# Nanobody against the phosphocarrier protein HPr from Chloroflexia

Target, HPr: MTEATLTITNAVGLHARPAAMFYKKTREFKSKITIQNLSREGGKELPVSPFNLLQMGVLQGHQVRLRADGDDEQAAIEALTQMVADNFGEE

Starting design, a nanobody numbered straight along its chain: QVQLVESGGGLVQPGGRLRLSCAASGFKSRILLAQWYRQSPGTERELVAAIVIDFGAGDYGDSVKGRFTISRDNAKTTVYLEMNSLKPEDTATYYCSANDDRGEYWGRGTQVTVSS

All structures and binding effects described here are computed, not measured, and may be wrong.

## The CDR3 acid facing R17

The first design makes one substitution in the starting nanobody, D101→E, and its predicted effect is neutral, so the starting design stays the running best. D101 sits in CDR3 and forms a salt bridge with the target's R17, a helix residue. E101 has the same negative charge on a side chain one carbon longer. In the model it still lies against R17, but the salt bridge is no longer seen. Keeping both the charge and the contact may be why so little changes.

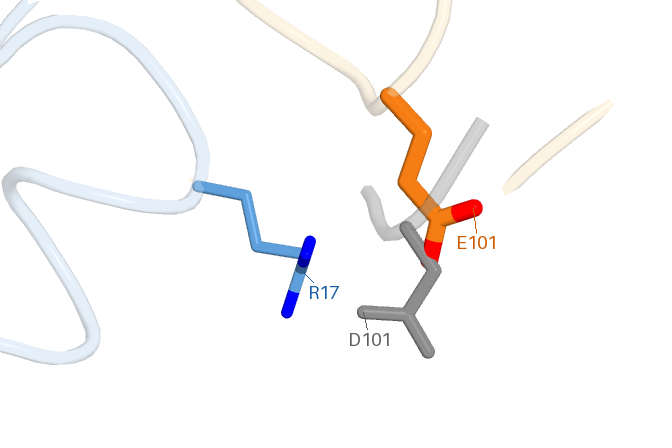
Close-up of D101→E beside the target's R17, with the old side chain in gray, the new one in orange and the target in blue. Throughout, dashed lines are the polar contacts of just the one model drawn; a bond that most other predictions lack is treated as absent in the text.

## CDR1 and CDR2 across the helices

The next design combines L33→I + F55→Y + N99→M + E104→V. Its predicted effect is negative, and the starting design is kept. In the running best, L33 of CDR1 nestles against the target's A16 and L54; I33 turns to A19 and A20 instead. Y55 in CDR2 covers the same Y23, K24 and R27 that F55 did. In CDR3, M99 keeps N99's contact with A16 and adds L54, while residue 104 only grazes H15 before and after. The shift at position 33 suggests that the branched isoleucine fits the A16 and L54 site less well, but the four substitutions cannot be separated.

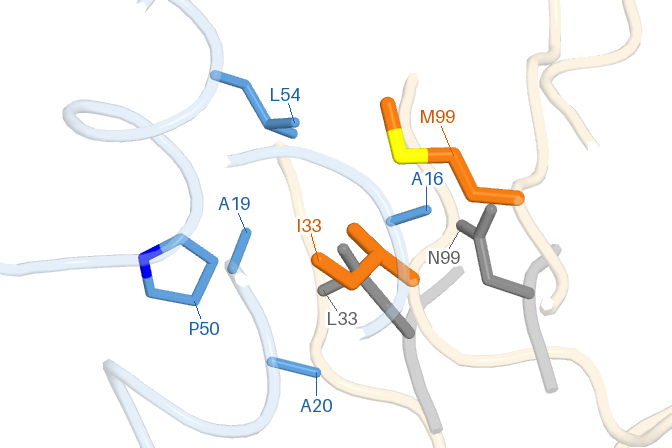
Close-up of L33→I and N99→M with the target's A16, A19, A20, P50 and L54.

With Q35→M + A50→W, the predicted effect is strongly negative, and the running best does not change. Q35 in CDR1 touches the target's L54, and A50 in CDR2 rests on P50 and F51. For the new pair the model gives no dependable placement, so their contacts cannot be described. Tryptophan is far larger than alanine, and a likely reason is that there is too little room for it against P50 and F51. Methionine's share in the result is unknown.

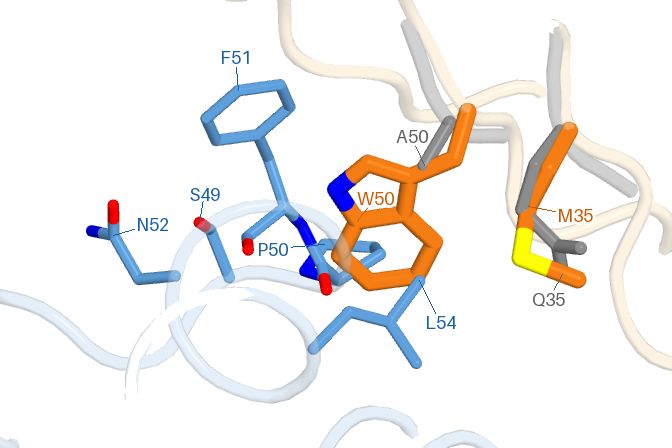
Close-up of A50→W and Q35→M, laid onto the earlier design's pose, with the target's S49, P50, F51, N52 and L54.

L33→V + F55→M + D59→Y + D101→E is also tried on the starting design. The predicted effect is strongly negative, and nothing is carried forward. Four contact points change together: L33 on A16 and L54, F55 on Y23, K24 and R27, D59 on S49 and F51, and D101 on R17. D59, in CDR2, also hydrogen-bonds to S49. The binding pose is not predicted with confidence, so the fate of each contact is open. D101→E was neutral alone, which makes it an unlikely sole cause. One plausible contributor is D59→Y, which swaps a small acid for a bulky ring beside S49.

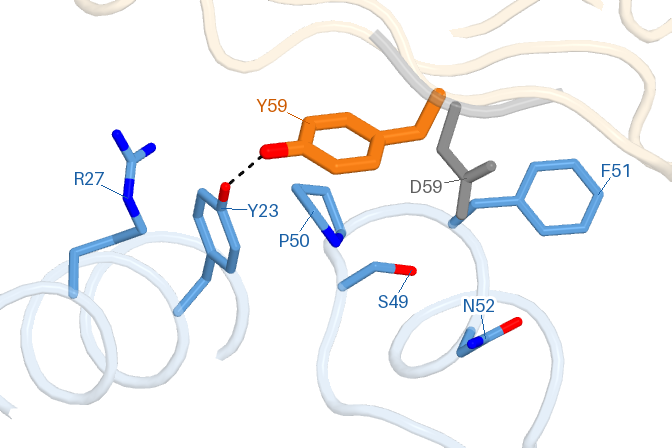
Close-up of D59→Y with the target's Y23, R27, S49, P50, F51 and N52.

Another set is L32→I + L33→Y + D59→Y + D101→K, and here too the predicted effect is strongly negative; the starting design remains the running best. L32 in CDR1 lies along R17, next to L33's site at A16 and L54. D59 and D101 hold the S49 and R17 contacts already described. The model cannot place this variant reliably. The clearest chemical problem is probably K101, which would bring a positive charge to R17 where an acid had been, though the other three substitutions may matter as much.

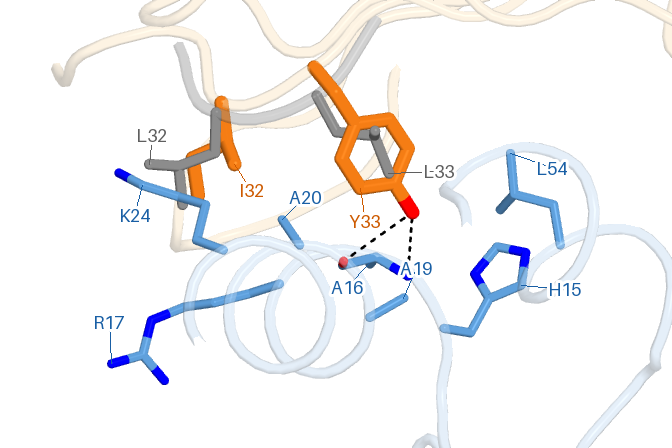
Close-up of L33→Y and L32→I with the target's H15, A16, R17, A19, A20, K24 and L54.

V52→I + G58→P alters two CDR2 positions, and the predicted effect is negative. The running best is still the starting design, where V52 packs against the target's Y23, K24 and P50 and G58 has no lasting contact. No trustworthy pose emerges for the pair. Isoleucine adds only one carbon to valine, while proline restricts the backbone much more than glycine does, so a disturbed loop is a reasonable guess. The two effects are not separated.

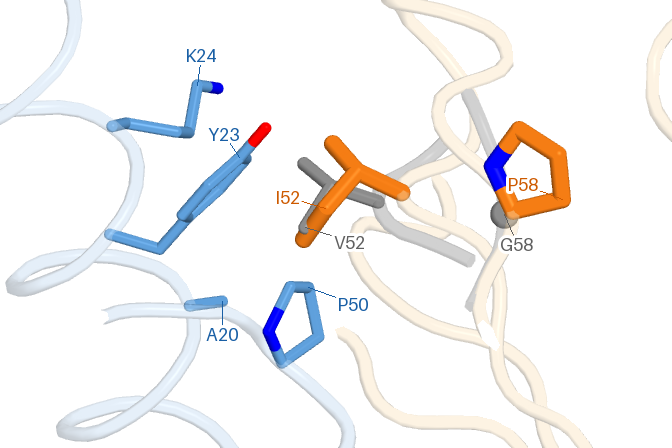
Close-up of V52→I and G58→P with the target's A20, Y23, K24 and P50.

## The CDR3 tip and the CDR2 turn

N99→S + D100→E changes two neighbors in CDR3. The predicted effect is strongly positive, and this design becomes the running best. S99 still touches the target's A16, as N99 did, and residue 100 makes only slight contact with R17 in either form. Elsewhere, V52 gains a contact with A20 and E104 now packs against H15. The smaller serine may let CDR3 settle closer to the target, which would fit these gains, but the model does not show which of the two substitutions is responsible.

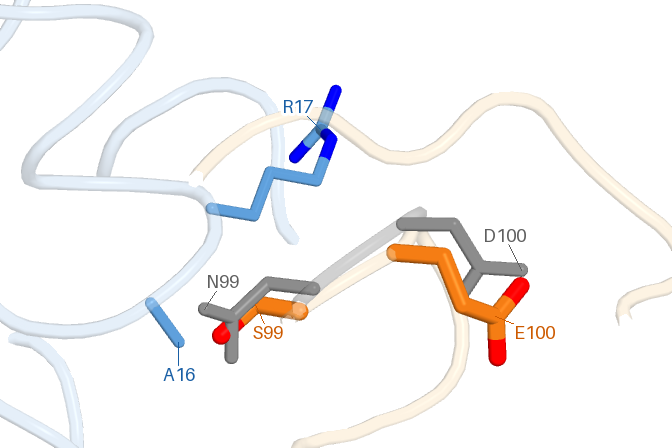
Close-up of N99→S and D100→E with the target's A16 and R17.

G56→P is a single substitution in the CDR2 turn, made on that new running best. Its predicted effect is positive, and it is carried forward. Neither G56 nor P56 has a lasting contact with the target, so direct contacts do not explain the gain. Proline is stiffer than glycine, and it may help hold the loop in a shape suited to binding.

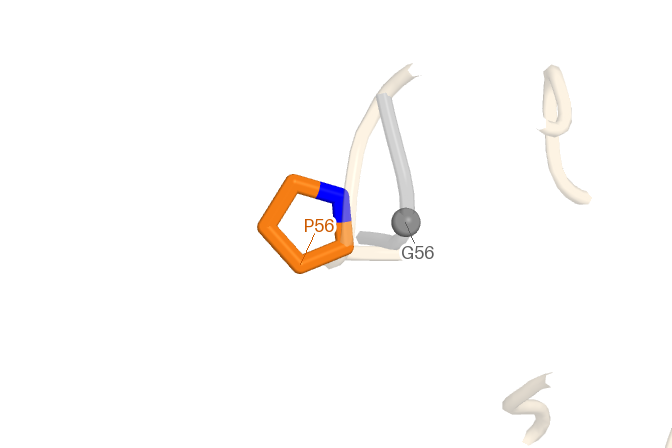
Close-up of G56→P, where no target residue lies close enough to be drawn.

## The hydrophobic patch and its CDR2 edge

L33→M + D59→L is built on the design carrying S99, E100 and P56. The predicted effect is strongly negative, and that design stays the running best. There, L33 fills the site by A16 and L54, while D59 hydrogen-bonds to S49 and also touches F51. The variant has no well-defined pose. Leucine at 59 cannot make the hydrogen bond that aspartate makes to S49, which may account for part of the loss; M33's part is not isolated.

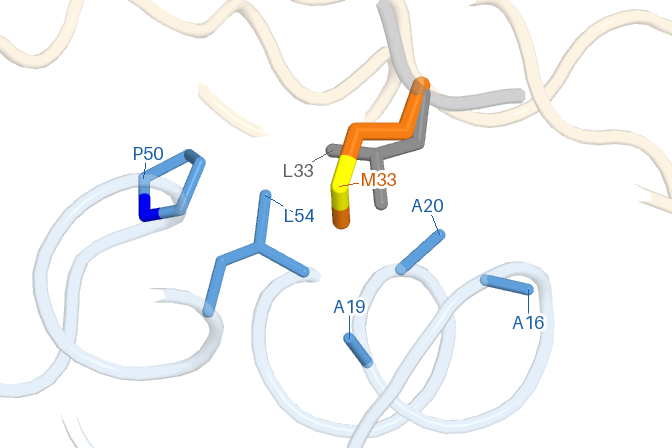
Close-up of L33→M, laid onto the earlier design's pose, with the target's A16, A19, A20, P50 and L54.

For A50→N + F55→I, the predicted effect is strongly negative, and the running best stands. This time the model does place the side chains. N50 hydrogen-bonds through its side chain to the backbone of P50 and still packs on P50, but A50's contact with F51 is gone. I55 reaches the same Y23, K24 and R27 as F55, without an aromatic ring. Nearby, D59 trades its packing on S49 for packing on P50 and a hydrogen bond to the backbone of F51. In CDR3, E104 loses both its hydrogen bond and its packing with H15. The added bond at position 50 evidently does not make up for the rest, perhaps because a polar side chain suits this hydrophobic spot poorly.

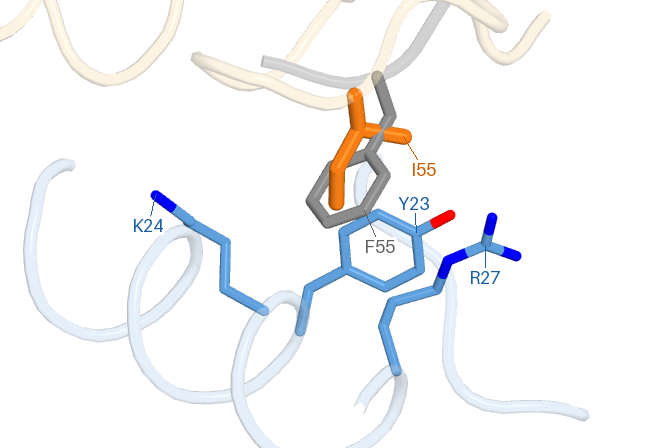
Close-up of F55→I with the target's Y23, K24 and R27.

I51→Y + D59→Q likewise has a strongly negative predicted effect, leaving the running best as it was. I51 in CDR2 only skims P50, whereas D59 is a real contact point at S49 and F51. Neither new side chain can be placed with confidence. Tyrosine is much bulkier than isoleucine and may crowd the loop. Glutamine can still hydrogen-bond but lacks aspartate's charge, and its effect cannot be read separately.

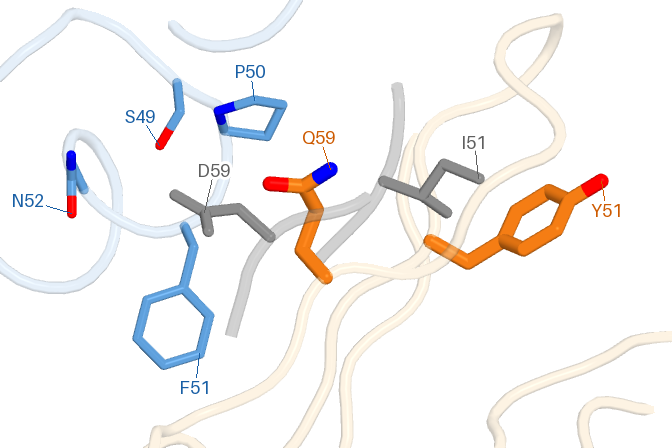
Close-up of D59→Q and I51→Y with the target's S49, P50, F51 and N52.

## Charges around H15, R17 and K24

D54→T + S99→G + E100→K + E104→T spans CDR2 and CDR3. The predicted effect is strongly negative, and the substitutions are dropped. In the running best, D54 forms a salt bridge with the target's K24, and E104 hydrogen-bonds to H15 and packs on it. T54 hardly reaches K24, and T104 leaves H15 for a faint touch on A16. G99 has little hold on A16, where S99 packed, and K100 sits lightly near A16 and R17. The simplest reading is that three acids are lost, and a lysine gained, opposite a basic part of the target.

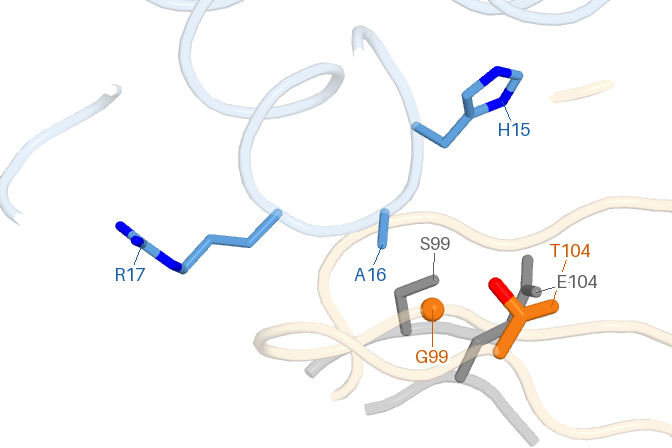
Close-up of S99→G and E104→T with the target's H15, A16 and R17.

L33→P tests position 33 alone. The predicted effect is strongly negative, so leucine stays in the running best. L33 packs on A16 and L54; with proline, the model finds no pose it can support. Proline constrains the backbone as well as shortening the side chain, and either could upset CDR1. Because nothing else changes, the loss belongs to this substitution.

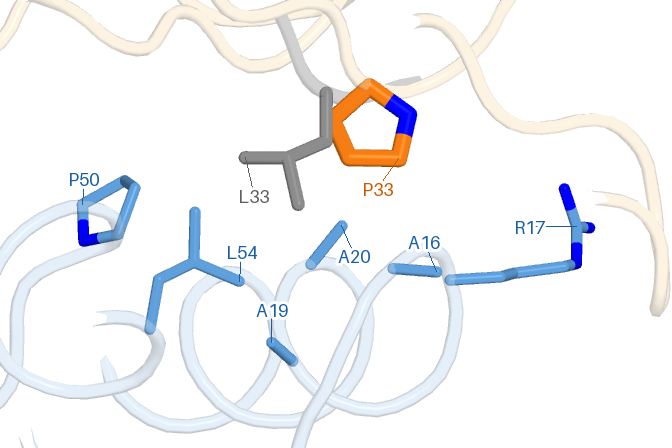
Close-up of L33→P with the target's A16, R17, A19, A20, P50 and L54.

L33→Q + Q35→K + D54→N + D101→R gives another strongly negative predicted effect, and the running best is unchanged. L33 and Q35 both touch L54, D54 bridges to K24, and D101 in this running best only brushes R17. The variant's pose is uncertain. The set removes two acids and adds two positive charges, a poor match for a surface with R17 and K24, while Q33 also puts a polar group at a greasy site. Their separate costs are unknown.

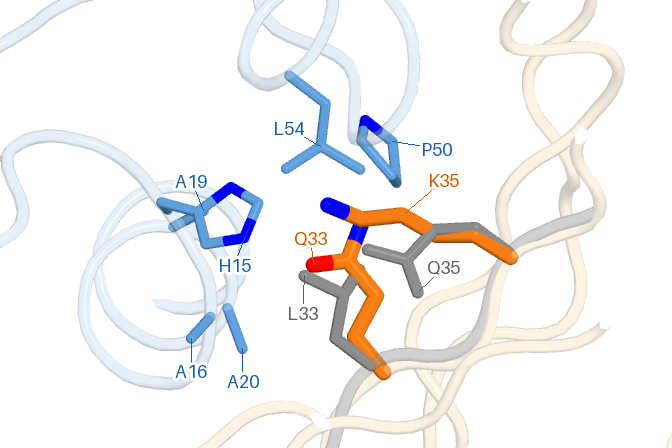
Close-up of L33→Q and Q35→K, laid onto the earlier design's pose, with the target's H15, A16, A19, A20, P50 and L54.

K28→T + D54→E + A57→T + E100→D has a positive predicted effect and becomes the running best. E54 keeps the salt bridge with K24 and also packs along it, as its longer side chain would allow. T28 and T57, like the residues they replace, have no lasting contact. D100 restores the starting residue and still just brushes R17. D59 gains a hydrogen bond to the backbone of F51 and loses its packing on S49. The contact at K24 is the most visible improvement, but the gain belongs to the set.

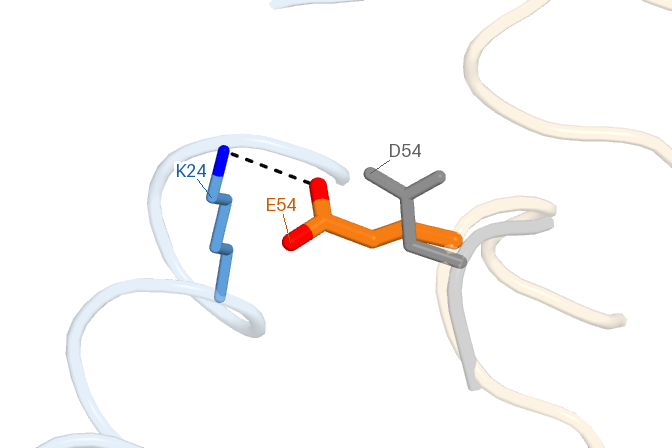
Close-up of D54→E with the target's K24.

E54→D + E104→K, made on this new running best, has a negative predicted effect and is not kept. D54 holds the salt bridge with K24 but loses the packing along it. K104 has no steady contact, so E104's hydrogen bond and packing at H15 both disappear. D59 regains S49 packing but gives up its bond to the backbone of F51, and D101 loses its salt bridge with R17. Lysine's positive charge near R17 may be part of the problem, though the shorter acid at 54 changes too.

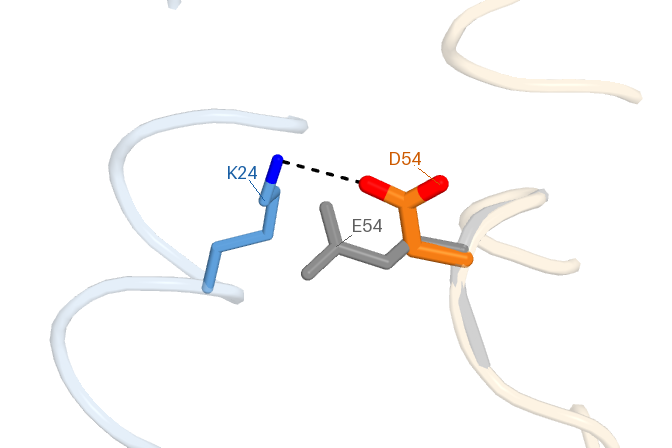
Close-up of E54→D with the target's K24.

L32→Q + V52→A + E54→L + D101→T also has a negative predicted effect, and the running best holds. Q32 still packs on R17. A52 keeps Y23 but loses V52's contacts with A20 and P50. L54 lies against K24 and T101 against R17, each without the salt bridge its acid had made. Losing two charge pairs is a likely cause, with the smaller side chain at 52 a possible addition.

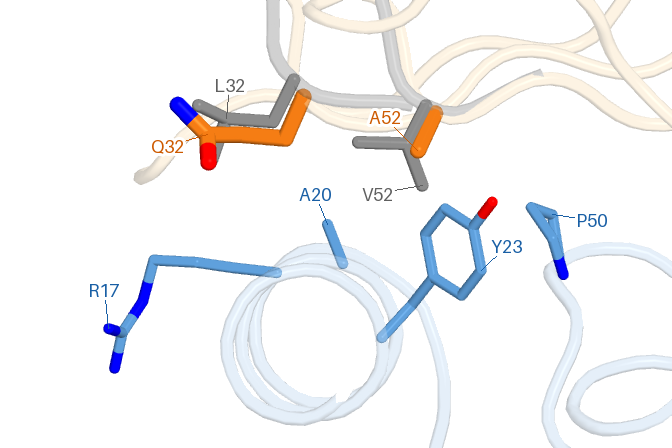
Close-up of V52→A and L32→Q with the target's R17, A20, Y23 and P50.

## The overall best

The best design overall carries K28→T, D54→E, G56→P, A57→T and N99→S relative to the start, with D100 back in place. Its predicted effect against the starting design is strongly positive.

Final design: QVQLVESGGGLVQPGGRLRLSCAASGFTSRILLAQWYRQSPGTERELVAAIVIEFPTGDYGDSVKGRFTISRDNAKTTVYLEMNSLKPEDTATYYCSASDDRGEYWGRGTQVTVSS

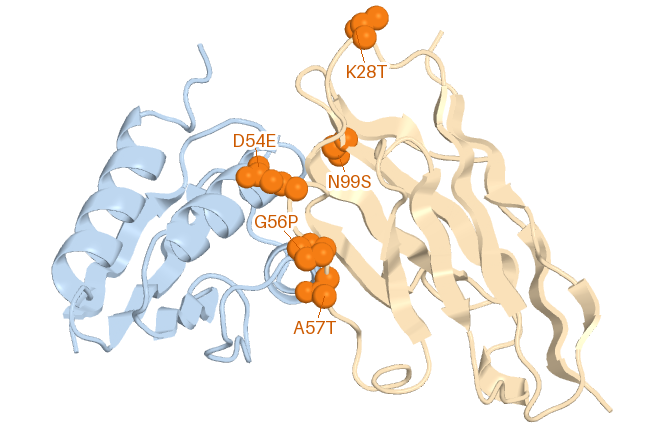
The whole final complex, with the target in pale blue, the binder in pale orange and the side chains that differ from the start as orange spheres.

## What this target wants from a binder

The predictions favor a compact hydrophobic center with acids around it. L33 packs on the target's A16 and L54, and no replacement tried there is favored; proline fails alone, while isoleucine, valine, tyrosine, methionine and glutamine fail only in company. Small A50 on P50 and F51, V52 on A20, Y23 and P50, and aromatic F55 on Y23, K24 and R27 are also best left alone, with the same doubt about combined substitutions. L47, on F51, L54 and Q55, is untested.

Acids suit the basic residues. At 54, facing K24, glutamate looks preferable to aspartate, though never in isolation. At 101, facing R17, aspartate and glutamate are about equal when compared alone, and sets with lysine, arginine or threonine there do worse. E104 serves H15, and D59 serves S49 and F51; every set that replaces either one loses.

At 99, small serine against A16 is part of the largest gain, while sets with methionine or glycine lose. Away from the contacts, proline at 56 is favored on its own evidence, but proline at 58 appears only in a losing pair. The things to avoid, as far as the predictions go, are positive charge facing R17 and K24, bulk at position 50, and any change to L33.